User: The target is a Streptomyces protein of the carboxymuconolactone decarboxylase family, possibly just one domain of it. Its site is mostly helical, with adjoining loops, and the binder is an antibody Fv.

Target: MRAAHKLAVPASRHPRFRLRSRLAAPGLTLRERRIITVACVALDDSPVPLQSHVTAALHSGDIAKEEMDEIVLHFAAYYGFAKGEALADAVERAWSKRPD

Starting Fv: VH: DVQLQESGPSLVKPSQTLSLTCSVTGDSGKSDLISWIRKFPGNRLEYMGYVTDKGKTGYNPSLKSRISITRDTSKNQYYLDLNSVTTEDTATYYCANMDMDYWGQGTLVTVSA VL: DIVLTQSPATLSVTPGNSVSLSCRASQSVEDHLHWYQQKSHESPRLLIKYASILESGIPSRFSGSGSGTDFTLSINSVETEDFGMYFCQQVLGNNITFGGGTKLEIK

Backbone model:
């Protein structure tokens, strides 16, 4: 299940959720957006997008391995060990395939 | 390295169920998930769905009422069932791992009366 | 669904020349875009992951660029083994989609 498919109208046309120009007021950094996104996809129980977002975050360097491990712990405290293990597994898989 | 191989019938009649097997071998020992992808005549690719090593599934919404992906952990085999097929289901069917860096060789399934 | 539009549909090139293939997404996919090659009678082969990261074992003449909605696969000095189909794929959300492909053929 993905967040976008729950909307009856695309976000680009929705009166409340229409995106503003990021050049005018870029409120969150890419790193901050990645942290939020990782938590959202980990909760959504969708392993392929979860793997993709975790891998992108780690391999870009926007989130360090140690920071991602803290995110896993934090997430598991709120949403339980099953989803926390899924996130941890995605982190380990991404780390094992890192370019360096 | 992991190796994947699709198997099953190459010809299926309309309204029947298309059933394929993905056999996974190699020294990885680690199941992650297996995805099914198909390529139609004309080179259009469609992601069909997945099953995880714990049995969780996710399906392309366009197929949700007709598709079932399952697994047999003792045989390291993964199964695709597509119900009520039509000629529009004629395609080459692939299985792949989570990262889609390993793919089976593909198997052509023709749906024809 | 996020629609990926690849252009051109067919690209004819003389070996030794360089080419660029385009993939455009109907909405931002950030950097969650991958490129595959598929030669006749073969399975897809992953070339570029996350828009710009070269997969292990892929020749360095391949490169990827872009983010958001516009992506490019570049092949510097095309070799005869490079002819075939090229697909982009997005994995941003649940419903993974592929582009329609670009056929790279000998001029």
């Amino acid at each position: 299940m993905r967040a976008a498919h729950k909307l009856a109208v695309p976000a680009s046309r929705h009166p409340r959720f229409r995106l503003r120009s990021r050049l005018a007021a870029p409120g969150l950094t890419l790193r901050e957006r990645r942290i939020i996104t990782v938590a959202c996809v980990a909760l959504d129980d969708s392993p392929v997008p979860l793997q993709s977002h975790v891998t992108a975050a780690l391999h870009s360097g926007d989130i360090a391995k140690e920071e991602m491990d803290e995110i896993v712990l934090h997430f598991a405290a709120y949403y339980g060990f099953a989803k926390g293990e899924a996130l941890a597994d995605a982190v380990e898989r991404a780390w094992s395939k890192r370019p360096d | 390295d992991v190796q994947l191989q699709e198997s099953g019938p190459s010809l299926v009649k309309p309204s029947q169920t298309l059933s394929l097997t993905c056999s996974v071998t190699g020294d990885s020992g680690k199941s992650d998930l297996i995805s099914w992808i198909r390529k139609f005549p004309g080179n259009r690719l469609e992601y069909m769905g997945y099953v995880t090593d714990k049995g969780k599934t996710g399906y392309n919404p366009s197929l949700k009422s007709r598709i079932s992906i399952t697994r047999d952990t003792s045989k390291n085999q993964y199964y695709l069932d597509l119900n009520s097929v039509t000629t529009e289901d004629t395609a080459t069917y692939y299985c792949a791992n989570m990262d889609m860096d390993y793919w089976g060789q593909g198997t052509l399934v023709t749906v024809s009366a | 669904d996020i629609v990926l539009t690849q252009s051109p549909a067919t690209l004819s090139v003389t070996p030794g020349n360089s080419v660029s293939l385009s993939c455009r997404a109907s909405q931002s996919v950030e950097d969650h875009l991958h490129w595959y090659q598929q030669k006749s009678h073969e399975s897809p082969r992953l070339l570029i992951k996350y828009a710009s990261i070269l997969e292990s074992g892929i020749p360095s003449r391949f490169s990827g660029s872009g983010s958001g909605t516009d992506f490019t696969l570049s092949i510097n000095s095309v070799e005869t083994e490079d002819f075939g189909m090229y697909f982009c794929q997005q994995v941003l959300g649940n419903n993974i989609t592929f582009g329609g492909g670009t056929k790279l053929e000998i001029k």

How should I read the results?

Model: All structures and outcomes here are model predictions, plausible but untested. H: and L: mark the antibody's heavy and light chains, each numbered sequentially, and target residues have no prefix. Each variant is compared with the template, the best design so far.

User: H:Y50 rests on P47, and L:N94 hydrogen-bonds to D44 and S46. What does H:Y50→H + L:N94→R do?

Model: It underperforms in silico. The model cannot place the variant reliably, so its contacts offer no explanation, and neither change can be singled out.

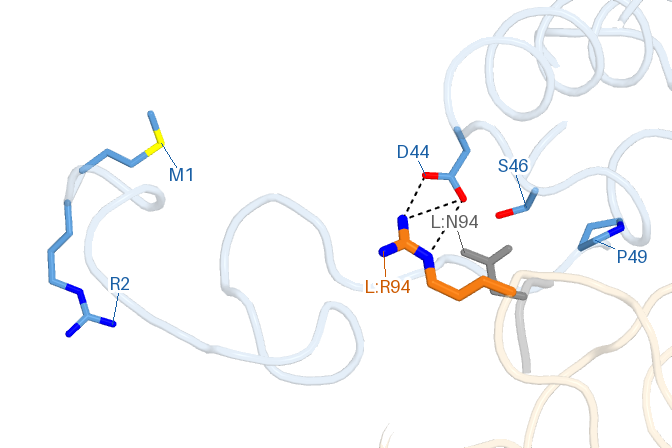
L:N94→R near D44, S46 and P49, with the old side chain gray, the new one orange and target residues blue. Only one of the repeated predictions is pictured each time, with dashes for its possible hydrogen bonds; the discussion ignores those that don't recur across predictions.

User: L:H32 lies against S52 and H53 and hydrogen-bonds to both. What about L:H32→S?

Model: The calculation strongly disfavors it. The binding geometry is uncertain, but serine may be too small to cover that patch.

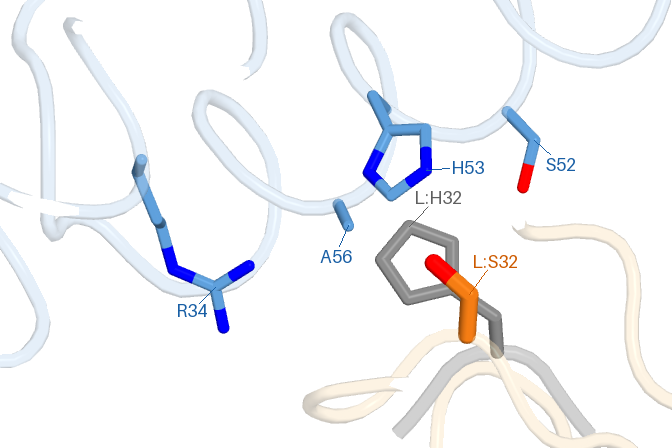
L:H32→S beside R34, S52, H53 and A56.

User: And L:H32→I + L:G93→S, with the same histidine and a glycine that grazes P49?

Model: This pair is predicted to be beneficial and becomes the template. L:I32 covers S52 and H53 without hydrogen bonds, while L:S93 still only grazes P49. L:V91 gains contact with V48, and L:L92 stops leaning on H53. Bulk may matter more than polarity at L:32, though the changes share the credit.

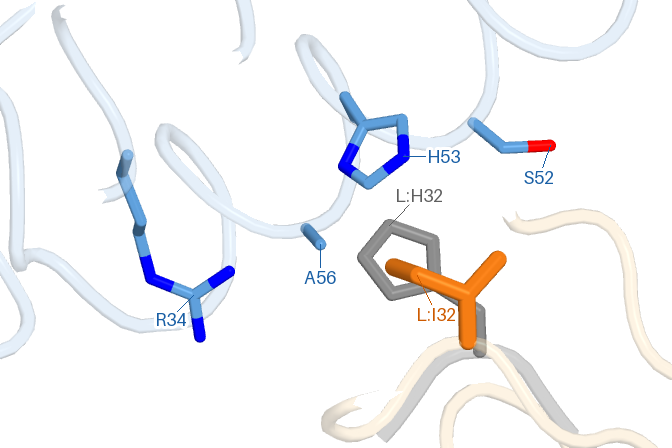
L:H32→I beside R34, S52, H53 and A56.

User: H:D99 forms a salt bridge with K97, and L:S93 skims P49. How does H:D99→K + L:S93→V fare?

Model: It is expected to be a much weaker binder. H:K99 puts a positive charge beside K97, while L:V93 remains peripheral and L:L92 regains H53. Trading attraction for repulsion is the likely cause, although it is not isolated.

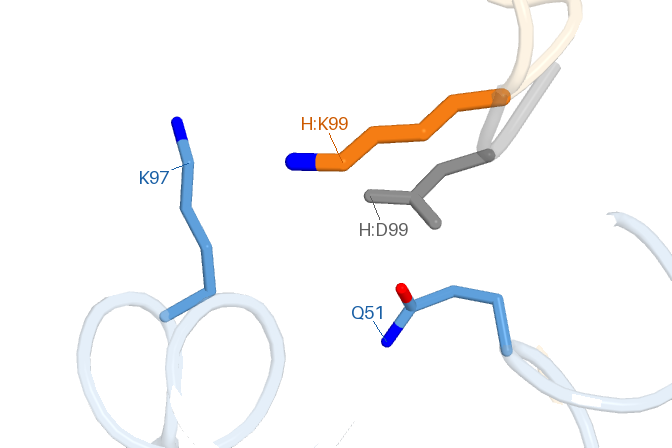
H:D99→K near Q51 and K97.

User: In the template, L:N94 hydrogen-bonds to D44. What happens with L:N94→L?

Model: The change is predicted to be deleterious. Leucine only brushes S46 and P49, and its side chain cannot hydrogen-bond. This loop probably suits a compact polar residue.

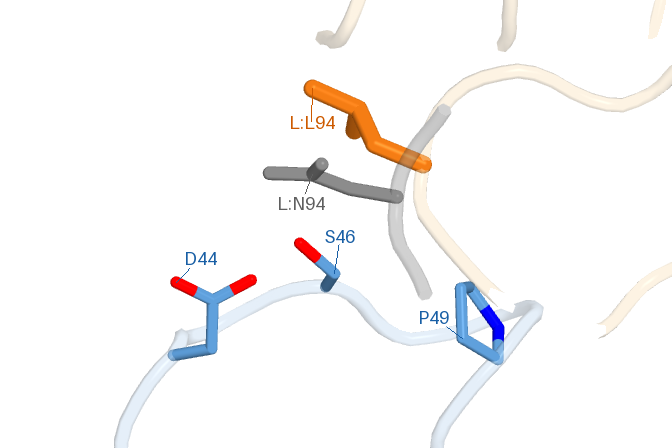
L:N94→L near D44, S46 and P49.

User: L:Y50 covers S52, T55 and A56, and L:I96 touches V48. What about L:Y50→T + L:I96→L?

Model: The prediction is neutral, so the template stays. L:T50 keeps only A56, but L:L96 reaches both V48 and P49. H:D101 also pairs with K97, and L:I53 meets H59. These gains may offset the lost ring.

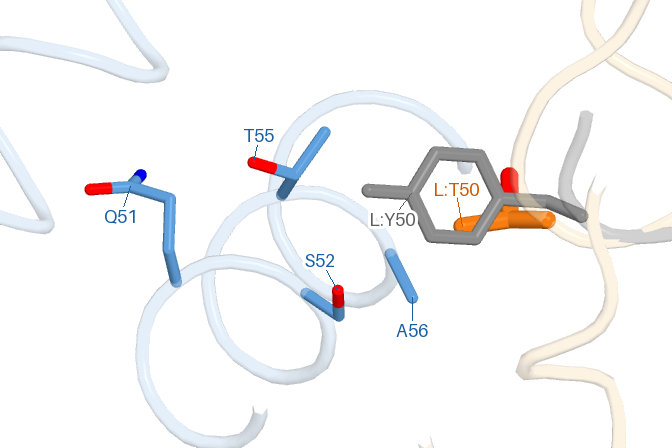
L:Y50→T beside Q51, S52, T55 and A56.

User: And L:Y50→F alone, on that same S52, T55 and A56 patch?

Model: It performs about as well in silico and is not kept. Phenylalanine covers the same residues, suggesting that the hydroxyl adds little.

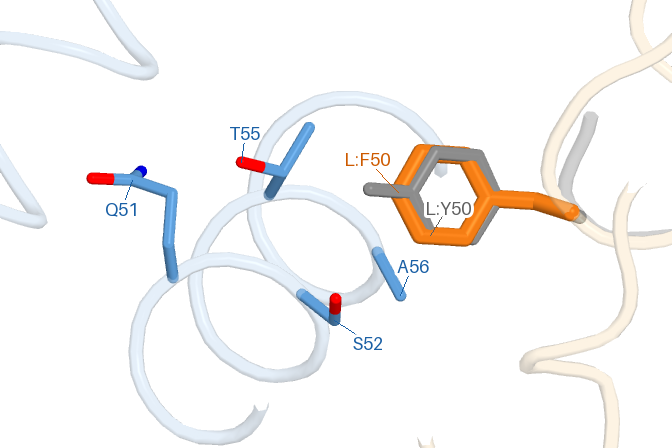
L:Y50→F beside Q51, S52, T55 and A56.

User: H:D32 lies against R93 in a salt bridge, and L:I32 covers S52 and H53. What of H:D32→E + L:I32→H?

Model: The calculation disfavors it. H:E32 keeps the salt bridge but loses the close packing, and L:H32 recovers its hydrogen bonds to S52 and H53. That fits a preference for isoleucine at L:32, but the glutamate could also be responsible.

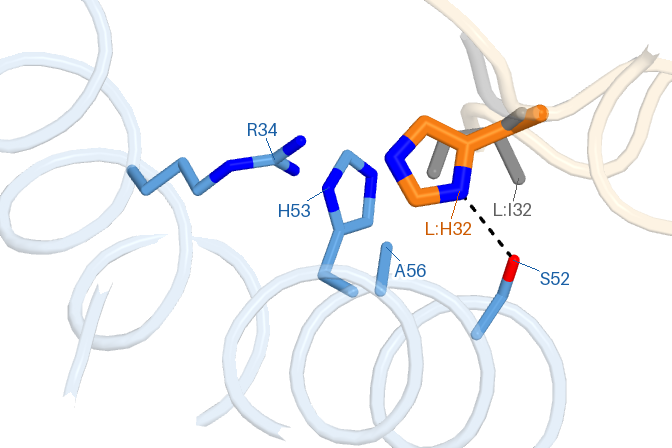
L:I32→H beside R34, S52, H53 and A56.

User: L:V91 sits against V48 and P49. What does L:V91→S do?

Model: It outperforms the template in silico and replaces it. L:S91 hydrogen-bonds to S52 through both side chain and backbone, which probably drives the gain. Elsewhere, H:D101 pairs with K97, L:I32 reaches A56 and L:I53 meets P99. The variant gives up the H:D32 salt bridge to R93, the H:L33 contact with V48 and the L:N94 bond to D44.

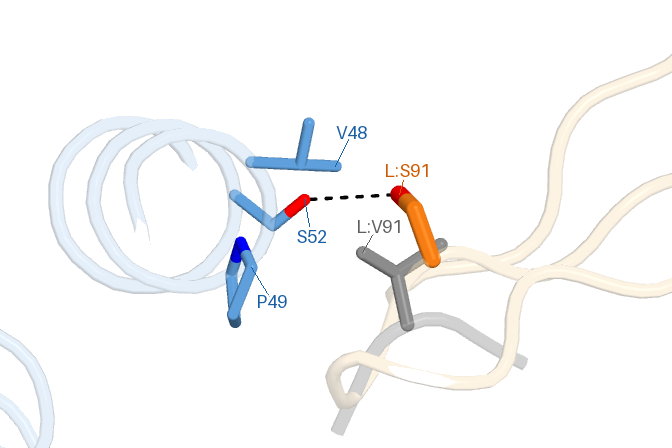
L:V91→S near V48, P49 and S52.

User: The framework residue L:K49 hardly reaches K97. What about L:K49→R?

Model: It is predicted to be neutral and is not carried forward. Arginine hydrogen-bonds to H59 and the backbone of K97, so the contacts do not explain the flat result.

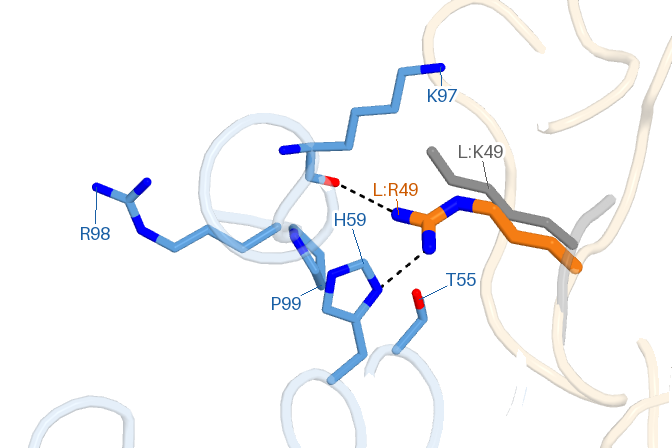
L:K49→R near T55, H59, K97 and P99.

User: L:E30 grazes H53, and L:Y50 still covers S52, T55 and A56. How does L:E30→L + L:Y50→I compare?

Model: A weaker binder is expected. L:L30 stays marginal, and L:I50 loses T55. The L:S91 backbone bond to S52 disappears, as do the contacts of L:I32 with A56 and L:I53 with P99. H:D32 regains R93 and H:L33 regains V48, apparently too little to make up for the looser light-chain fit.

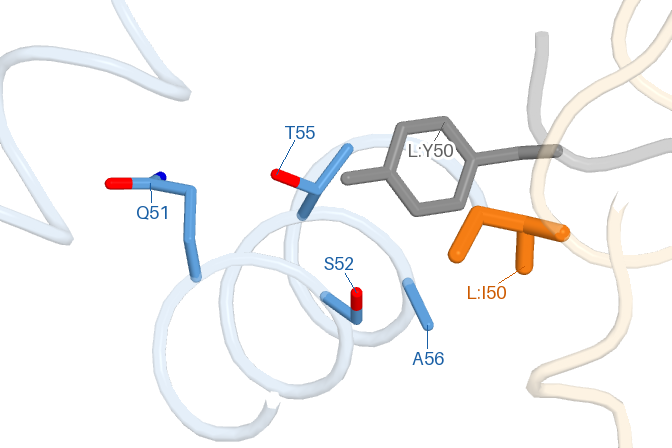
L:Y50→I beside Q51, S52, T55 and A56.

User: H:D99 presses against K97 in a salt bridge, and L:I96 touches V48. What about H:D99→E + L:I96→V?

Model: The calculation has no clear preference, and the template stands. H:E99 keeps the salt bridge, touches Q51 and hydrogen-bonds to T55, while the shorter L:V96 scarcely reaches V48. Smaller contacts shift both ways. Either acid seems able to serve K97.

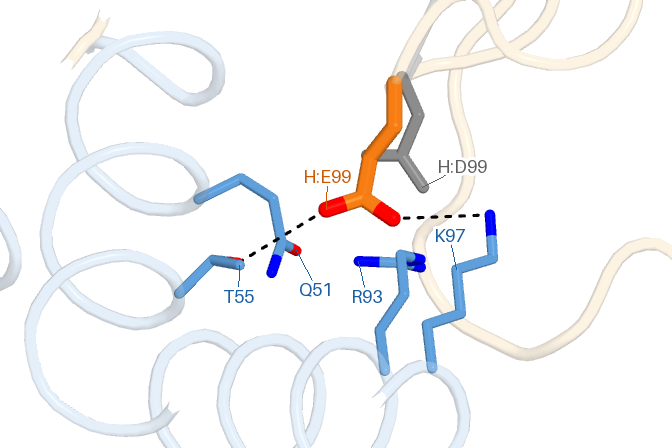
H:D99→E near Q51, T55, R93 and K97.

User: What about H:D99→S + L:Y50→H, at the K97 salt bridge and the S52, T55 and A56 patch?

Model: It underperforms badly in silico. H:S99 has almost no contact with K97, and both L:H50 and L:I32 miss A56. Together with the lysine and glutamate variants, this points to a need for negative charge at H:99, though each had a partner change.

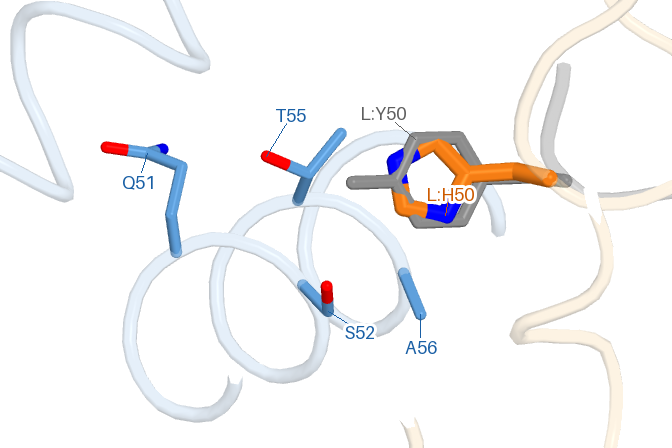
L:Y50→H beside Q51, S52, T55 and A56.

User: H:S28 has no steady target contact, and H:D32 now only skims R93. What does H:S28→V + H:D32→Y do?

Model: The calculation favors it, making it the template. The backbone of H:V28 hydrogen-bonds to R93, though H:Y32 only skims that residue. H:Y50 gains V48, H:M98 gains P47 and H:D99 gains R93, while L:I32 loses A56 and L:L92 loses H53. The heavy chain may sit more snugly, but neither change can be credited alone.

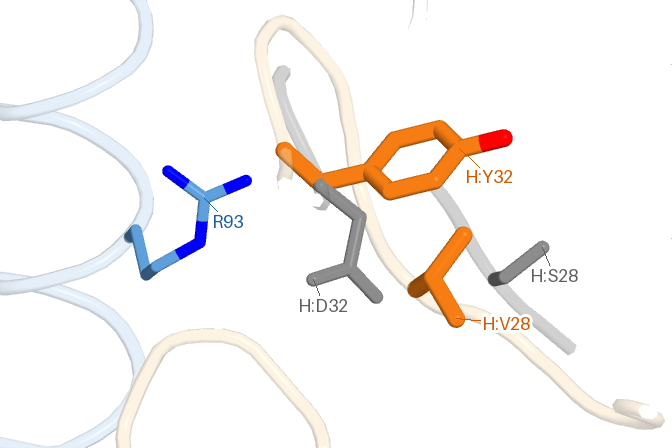
H:S28→V + H:D32→Y near R93.

User: H:Y50 now rests on P47 and V48. What about H:Y50→M?

Model: It is predicted to be deleterious. Methionine keeps P47, which H:T52 also reaches, but loses V48. H:K30 loses D89, H:D99 loses R93, and L:K49 loses a bond to the K97 backbone. Tyrosine's broad ring probably fits this nonpolar patch better.

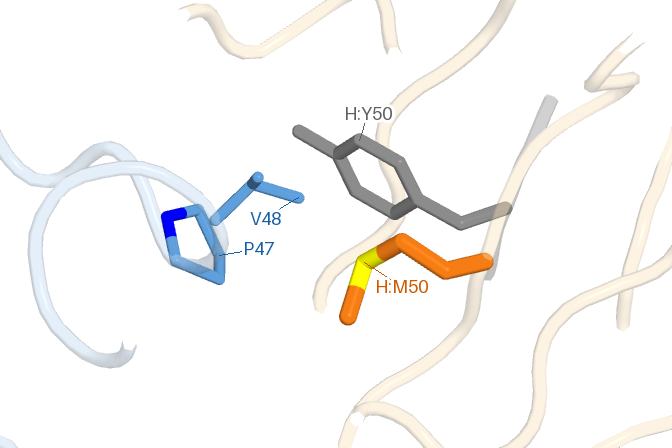
H:Y50→M beside P47 and V48.

User: Which design is best overall?

Model: The one carrying H:S28→V + H:D32→Y + L:H32→I + L:G93→S + L:V91→S. It far outperforms the start in silico, and its interface is confidently predicted.

Final Fv: VH: DVQLQESGPSLVKPSQTLSLTCSVTGDVGKSYLISWIRKFPGNRLEYMGYVTDKGKTGYNPSLKSRISITRDTSKNQYYLDLNSVTTEDTATYYCANMDMDYWGQGTLVTVSA VL: DIVLTQSPATLSVTPGNSVSLSCRASQSVEDILHWYQQKSHESPRLLIKYASILESGIPSRFSGSGSGTDFTLSINSVETEDFGMYFCQQSLSNNITFGGGTKLEIK

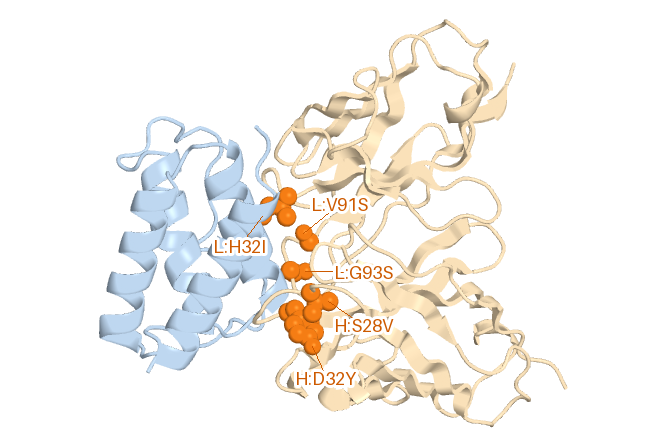
The final complex, with the target pale blue, the binder pale orange and side chains that differ from the start as orange spheres.

User: What does this target want from a binder?

Model: The predictions favor an acid at H:99 facing K97, joined by H:D101. The modelled interface also pairs H:K56 with D45 and L:D31 with R34, and holds R93 through the backbone of CDR-H1, though these contacts are not tested separately.

Around S52 and H53, the calculation favors a bulky nonpolar isoleucine at L:32 and a small hydrogen-bonding serine at L:91. Tyrosine or phenylalanine at L:50 covers S52, T55 and A56, though threonine is tolerated alongside L:I96→L. P47 and V48 suit tyrosine at H:50, with isoleucine or a similar residue at L:96, and the S46 loop suits asparagine at L:94.

The predictions argue against lysine or serine at H:99, serine at L:32, leucine at L:94 and methionine at H:50. Extra hydrogen bonds alone, as with L:K49→R, need not improve predicted binding.